User: The target is a NUDIX hydrolase from Eubacteriales.

Target sequence: MYLAKNKWGYILLDFIKITETEMLENKLYKPITGALILVECNSKYLIGFNRWRNQWEMPAGGIEYGETPRECVERELFEETNQKVANIEFKGIFKIYDENKNIIKYQAMYYACTDELKEFAKNDKIYKIMLWDLQSPIKEFDEVDRKMIKLCLK

Starting binder: MRRGRSFLRRLLDFLEREMERAAAEGSPAVERFLDAFERYVERLRGSPYYRELRREFRRFRKAWDRY

Structure prediction before any mutation:
Amino acid sequence: MYLAKNKWGYILLDFIKITETEMLENKLYKPITGALILVECNSKYLIGFNRWRNQWEMPAGGIEYGETPRECVERELFEETNQKVANIEFKGIFKIYDENKNIIKYQAMYYACTDELKEFAKNDKIYKIMLWDLQSPIKEFDEVDRKMIKLCLK
Amino acid sequence: MRRGRSFLRRLLDFLEREMERAAAEGSPAVERFLDAFERYVERLRGSPYYRELRREFRRFRKAWDRY
């Protein structure tokens, strides 16, 4: 059974609650290929509009050589939204099945809360950002990301 | 060389448009596009353009890959 799937061939299978140390040391949940972050500001949540998929998503990206997942998510948050936040909290890992490549991969999930956002700077992936209240309907929101947010906040 | 830089700019502009077209079709089309792009870049191994085109391919792949 699965928890969610989107139209891009990604299927969310599980949310695994382990510590960040356990994630870094484990041999079972591999590969950890990327990281996502849910940033809360004034009781709303930071999302960005991806130009290639024409949809709303959380800030996220692939881990680069030599990076920890935490370093990855800090870099991706800045690259995609021009934001730097303090006190980033690890929340667990998501198990993803990639139908296009027929592989299992894992995403590190992070959370942070901030009092304000800096001015957004458009980049080659994200055209715009917004703060979402979890209630307002959003057309073209990634369904896997939507489920991830709900699970992260439980 | 200045002429080589102008060629790369035009090629990259073309490739971005092709990727947008593929994305409108869906994930399988994008995967085919990125595979073809990578194969093209690898055929240019030894060319003065290789390193920059390989870097640009990785940028396209990174911009597309989710998770």

Reply: All structures and binding outcomes here are computed predictions, not measurements.

User: Is the R59N/Y67I variant an upgrade or a downgrade?

Reply: A predicted downgrade, so the starting binder remains the parent sequence. On helix 3, N59 gives up the salt bridge to the target's D124. At the binder's tip, Y67 lies against the target's Y10, I96, Q107, V144 and M148 and hydrogen-bonds to D142 and D145. Isoleucine, smaller and without a hydroxyl, gains L36 but loses I96, V144, M148 and both aspartates. The two swaps' effects can't be separated.

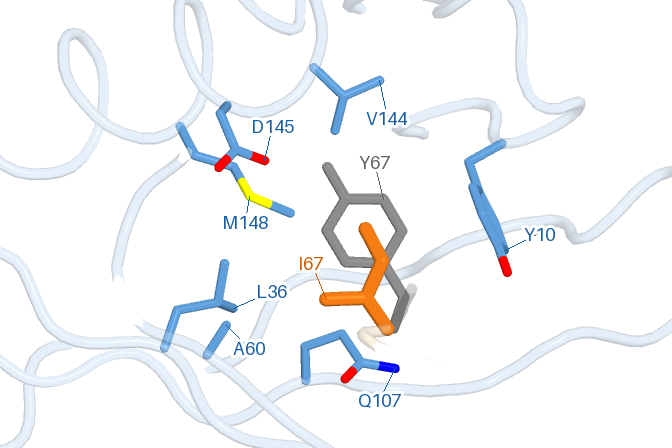
Y67I near the target's Y10, Q107, D145 and M148, with the old side chain gray, the new one orange and target residues blue. The close-ups each come from a single predicted structure, whose polar contacts are dashed; the description keeps to bonds found in a majority of the models.

User: Will E20R/E31Q/R61F/A63S let the binder engage the target more strongly?

Reply: No, less strongly, by prediction. On helix 1, R20 trades a salt bridge with the target's R51 for a backbone hydrogen bond and like charges side by side; the binder's E16 loses its bridge too. S63 adds hydrogen bonds to the target's W52 and R53, F61 removes a possible repulsion with its K101, and Q31 only grazes its N100. These mixed changes single out no cause.

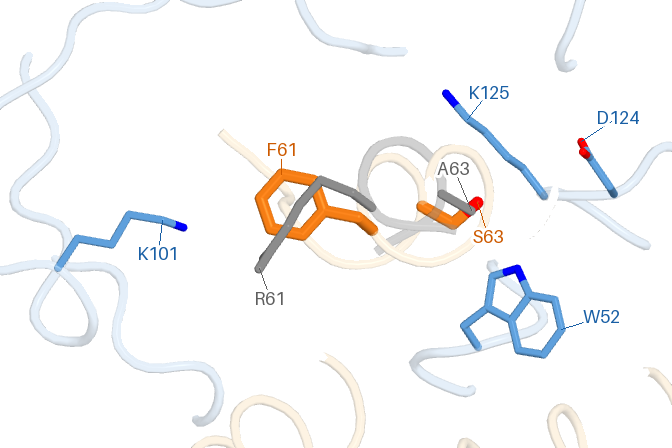
A63S and R61F with the target's W52, K101, D124 and K125.

User: Is it true that A23V would leave binding unaffected?

Reply: Yes, essentially unaffected in the model. The larger valine on helix 1 reaches the target's W8, which alanine only brushes, but the binder's E20 and W64 lose contact with the target's W52. Gain and loss may cancel. The parent sequence stays.

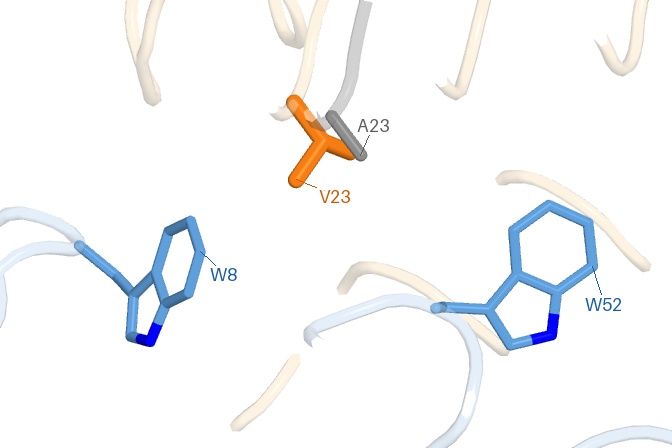
A23V beside the target's W8 and W52.

User: I'm worried L44N might wreck binding. Should I be?

Reply: No, it seems to leave predicted binding alone. Neither side chain at this helix 2 position makes lasting contact with the target, which probably explains why. The swap isn't kept.

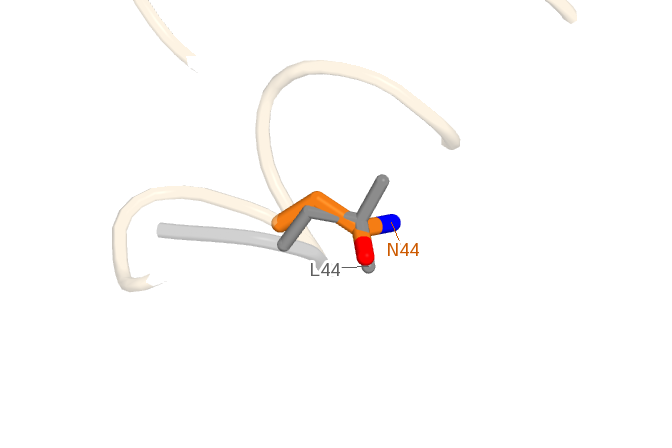
L44N, with no target residue close enough to draw.

User: Does E20Q/R66H help or hurt?

Reply: Neither, the predictions say, so the parent sequence stands. Q20 drops the salt bridge to the target's R51. In the binder's tail, H66 drops those to the target's E57 and D145, but still rests against Y10, R53 and E57 and hydrogen-bonds to R53 and D142. These charge pairs appear replaceable.

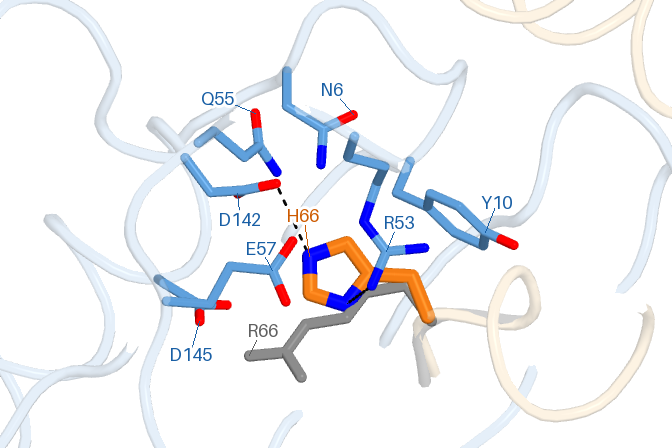
R66H among the target's Y10, R53, E57, D142 and D145.

User: Is E20R/S27P/E31D/D65R a step up or down?

Reply: A predicted step up, and it becomes the parent sequence. R20 bonds to the backbone of the target's R51 and stays against W52. On helix 2, P27 keeps touching the target's W8 without serine's hydrogen bond, while D31 barely reaches K101. In the tail, R65 settles against the target's G62. The binder's P28 and F60 also gain contact with the target's N100 and W52, respectively. Extra packing may explain the gain, but no single swap can be credited.

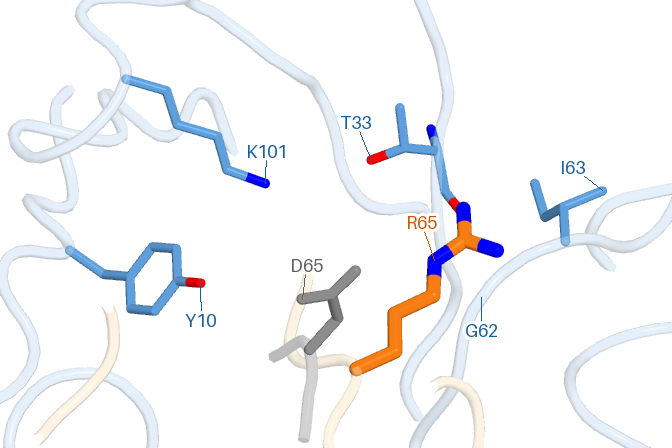
D65R near the target's T33, G62 and K101.

User: Will R66S make the binder hold on more strongly?

Reply: No, about as strongly, in the model, and it isn't kept. Serine touches the target's Y10 and loses the salt bridges to E57 and D145, but also removes a positive charge beside R53. The binder's Y67 gains a hydrogen bond to the target's D142. Those changes may offset each other.

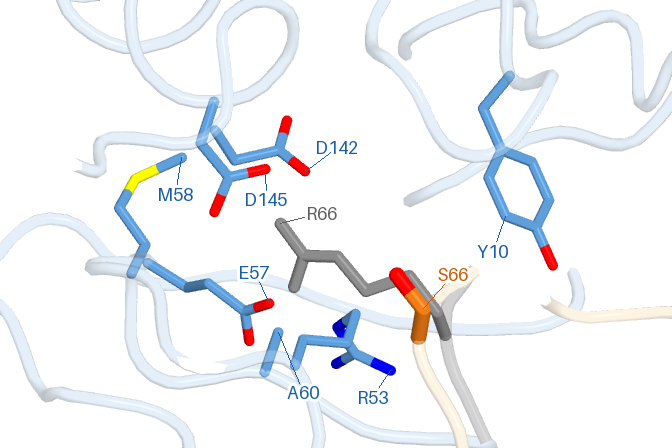
R66S with the target's Y10, R53, E57 and D145.

User: Is it true that F60Y/R66K would make no difference to binding?

Reply: No, predicted binding rises, making this design the parent sequence. Y60 on helix 3 lies against the target's W52, as phenylalanine does. K66 keeps the bridges to the target's E57 and D145, adds one to D142 and makes a backbone hydrogen bond with Y10. Lysine's compact charged tip may suit this acidic cluster, though Y60 could also contribute.

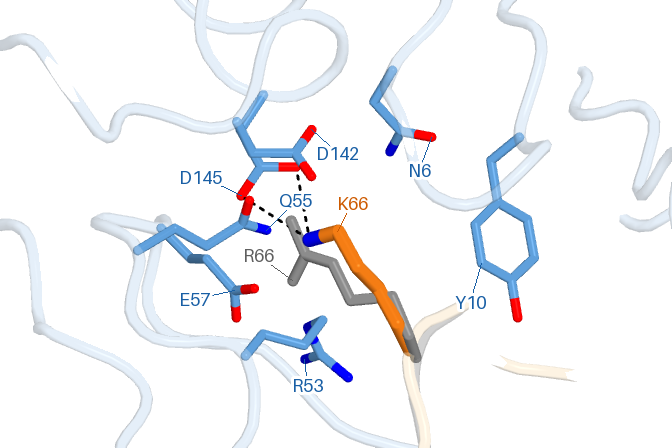
R66K among the target's Y10, E57, D142 and D145.

User: Should I worry that R59S might spoil binding?

Reply: No, it is predicted to enhance it, and the swap joins the parent sequence. Serine abandons the salt bridge with the target's D124, yet the binder's R20 gains a hydrogen bond to the target's Y127, and its A63 a backbone one to the target's N50. Removing the long arginine may let neighbouring parts seat better.

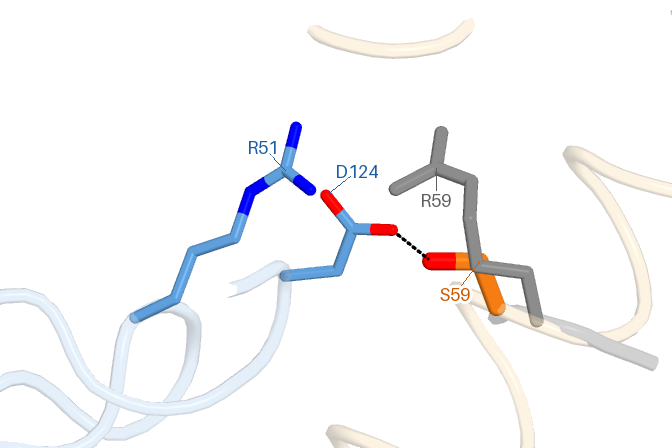
R59S near the target's R51 and D124.

User: Does E16Y/K66R help or hurt?

Reply: It hurts predicted binding. Y16 on helix 1 touches the target's W52, just as glutamate does. R66 loses lysine's contacts with the target's Y10 and D142 and sits near the like-charged K125, while the binder's R20 lets go of the target's Y127. This fits a preference for lysine, without isolating it.

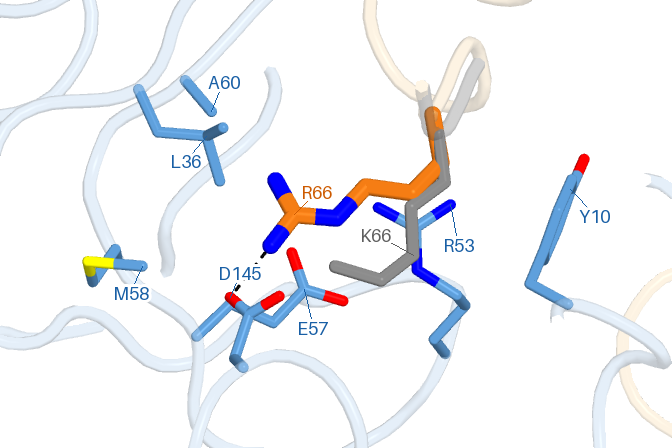
K66R with the target's Y10, R53, E57 and D145.

User: Is R20Q/P28T/A63E/Y67N an upgrade or a downgrade?

Reply: A large predicted downgrade. The model finds no reliable placement for the binder, so there are no new contacts to read. The swaps replace R20's link to the target's R51 and Y127, P28 at its N100, little A63 beside its K125, and Y67's broadly packed ring. Any or all could matter.

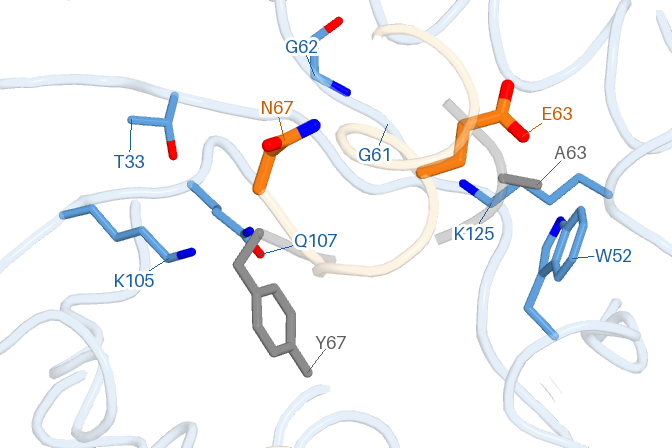
Y67N and A63E with the target's T33, W52, Q107 and K125.

User: Will M19V strengthen the binder's grip?

Reply: No, the predicted grip is far weaker. Valine on helix 1 still touches the target's W52, but the binder's R20, P28 and K62 lose contacts with the target's Y127, N100 and E79, respectively. Methionine's long, flexible chain may fit against W52 in a way that positions the rest of the binder.

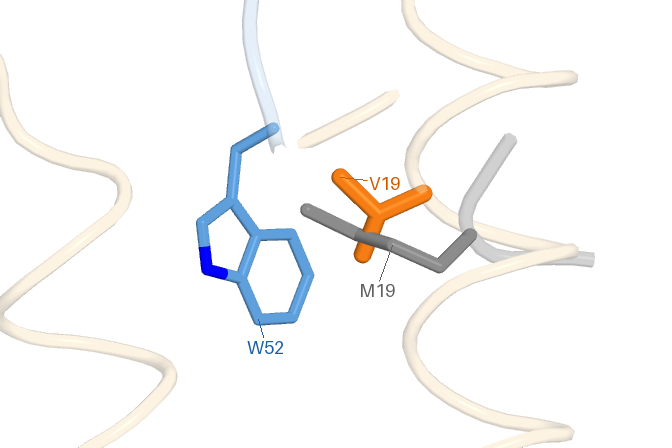
M19V against the target's W52.

User: Is it true that M19L/R20M would leave binding as it is?

Reply: No, predicted binding drops sharply. Both new side chains touch the target's W52, but M20 lacks arginine's hydrogen bonds to R51 and Y127, and contacts with the target's N100 and N50 vanish too. Hydrophobic contact with W52 alone seems insufficient, though either swap could be responsible.

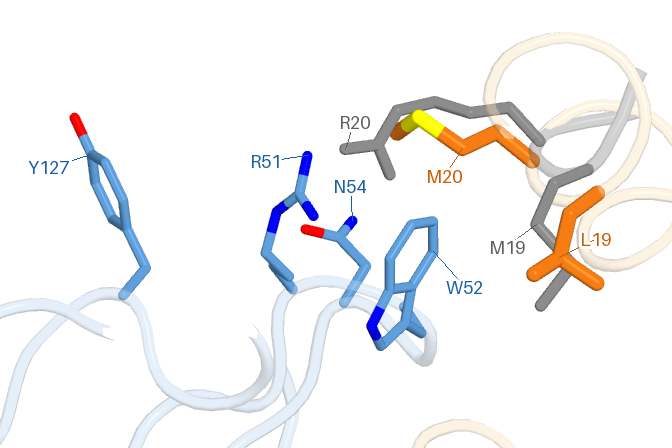
R20M and M19L with the target's R51, W52 and Y127.

User: I'm worried about A23S/P27E/D31S/A63V. Should I be?

Reply: Yes, binding is predicted to worsen greatly. S23 bonds to the backbone of the target's W52, but E27 leaves W8 for N100, and S31 loses the salt bridge D31 now makes with K101. Bulkier V63 touches more of the target yet loses the backbone bond to N50. Weaker anchoring of helix 2 is one possible reason.

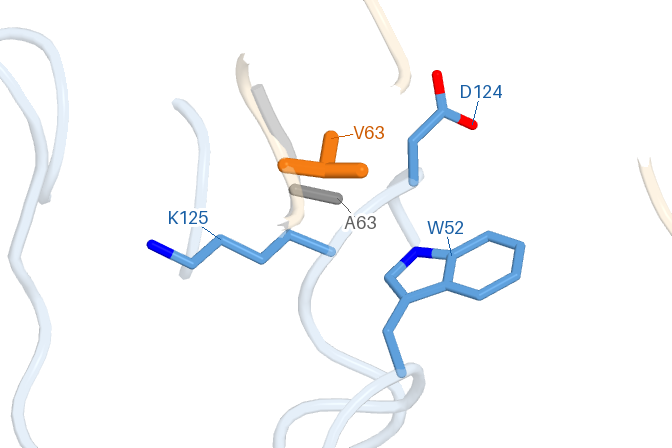
A63V with the target's W52, D124 and K125.

User: Does M19F/P27E/P28F/R65S help or hurt?

Reply: It hurts, according to the predictions. F19 stays on the target's W52, and E27 exchanges W8 for N100 and a salt bridge with R53. F28 loses the target's N100, and S65 its G62. The new charge pair apparently can't cover the combined losses.

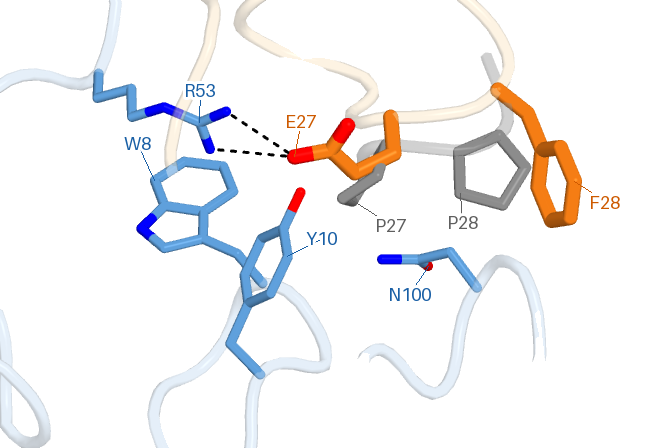
P27E and P28F near the target's W8, R53 and N100.

User: Is R20D/P27I a step up or down?

Reply: A large predicted step down. D20 forms a salt bridge with the target's R51 but loses the bonds to R51's backbone and Y127. I27 still touches the target's W8, yet the binder's P28 and D31 lose the target's N100 and K101. Matching R51's charge doesn't appear to compensate, though neither swap is isolated.

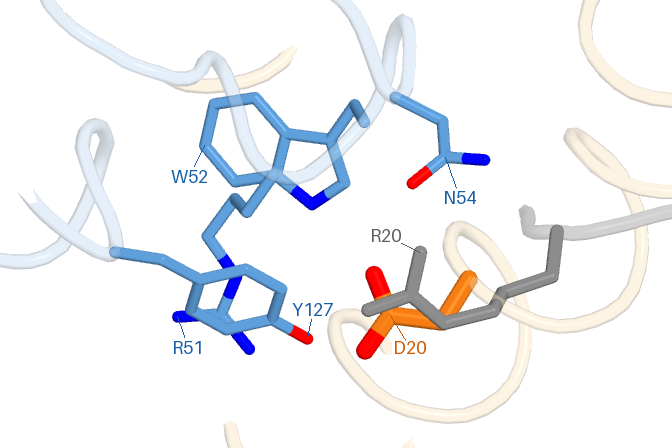
R20D with the target's R51, W52 and Y127.

User: Which design is best overall, and what does this target want?

Reply: The best carries E20R/S27P/E31D/R59S/F60Y/D65R/R66K. It is predicted to bind far better than the starting binder, with a confidently modelled interface.

Final sequence: MRRGRSFLRRLLDFLEREMRRAAAEGPPAVDRFLDAFERYVERLRGSPYYRELRREFRSYRKAWRKY

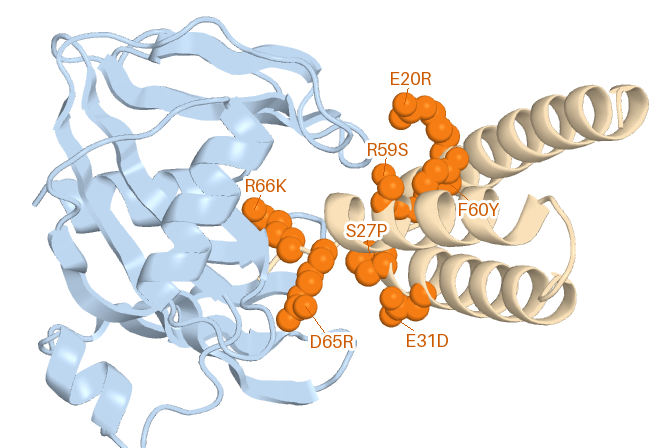
The final complex, with the target pale blue, the binder pale orange and changed side chains as orange spheres.

The predictions favor surrounding the target's W52 with the binder's M19, R20, Y60 and W64, with R20 also bonding to the target's R51 backbone and Y127. Methionine at 19 and a small serine at 59 have the clearest support, from single swaps.

Evidence from combined swaps favors prolines at binder positions 27 and 28, against the target's W8 and N100, and a small alanine at 63. In the tail, it favors lysine at 66 for the target's E57, D142 and D145, and tyrosine at 67 for the patch around its I96, V144 and M148. The binder's D31 and K62 supply complementary charges to the target's K101 and to its E64 and E79.

The predictions argue against shortening M19 to valine and, less directly, against shrinking Y67, enlarging A63 or replacing the prolines. They also caution against chasing salt bridges, since designs that give up those to the target's R51 or D124 can come out ahead.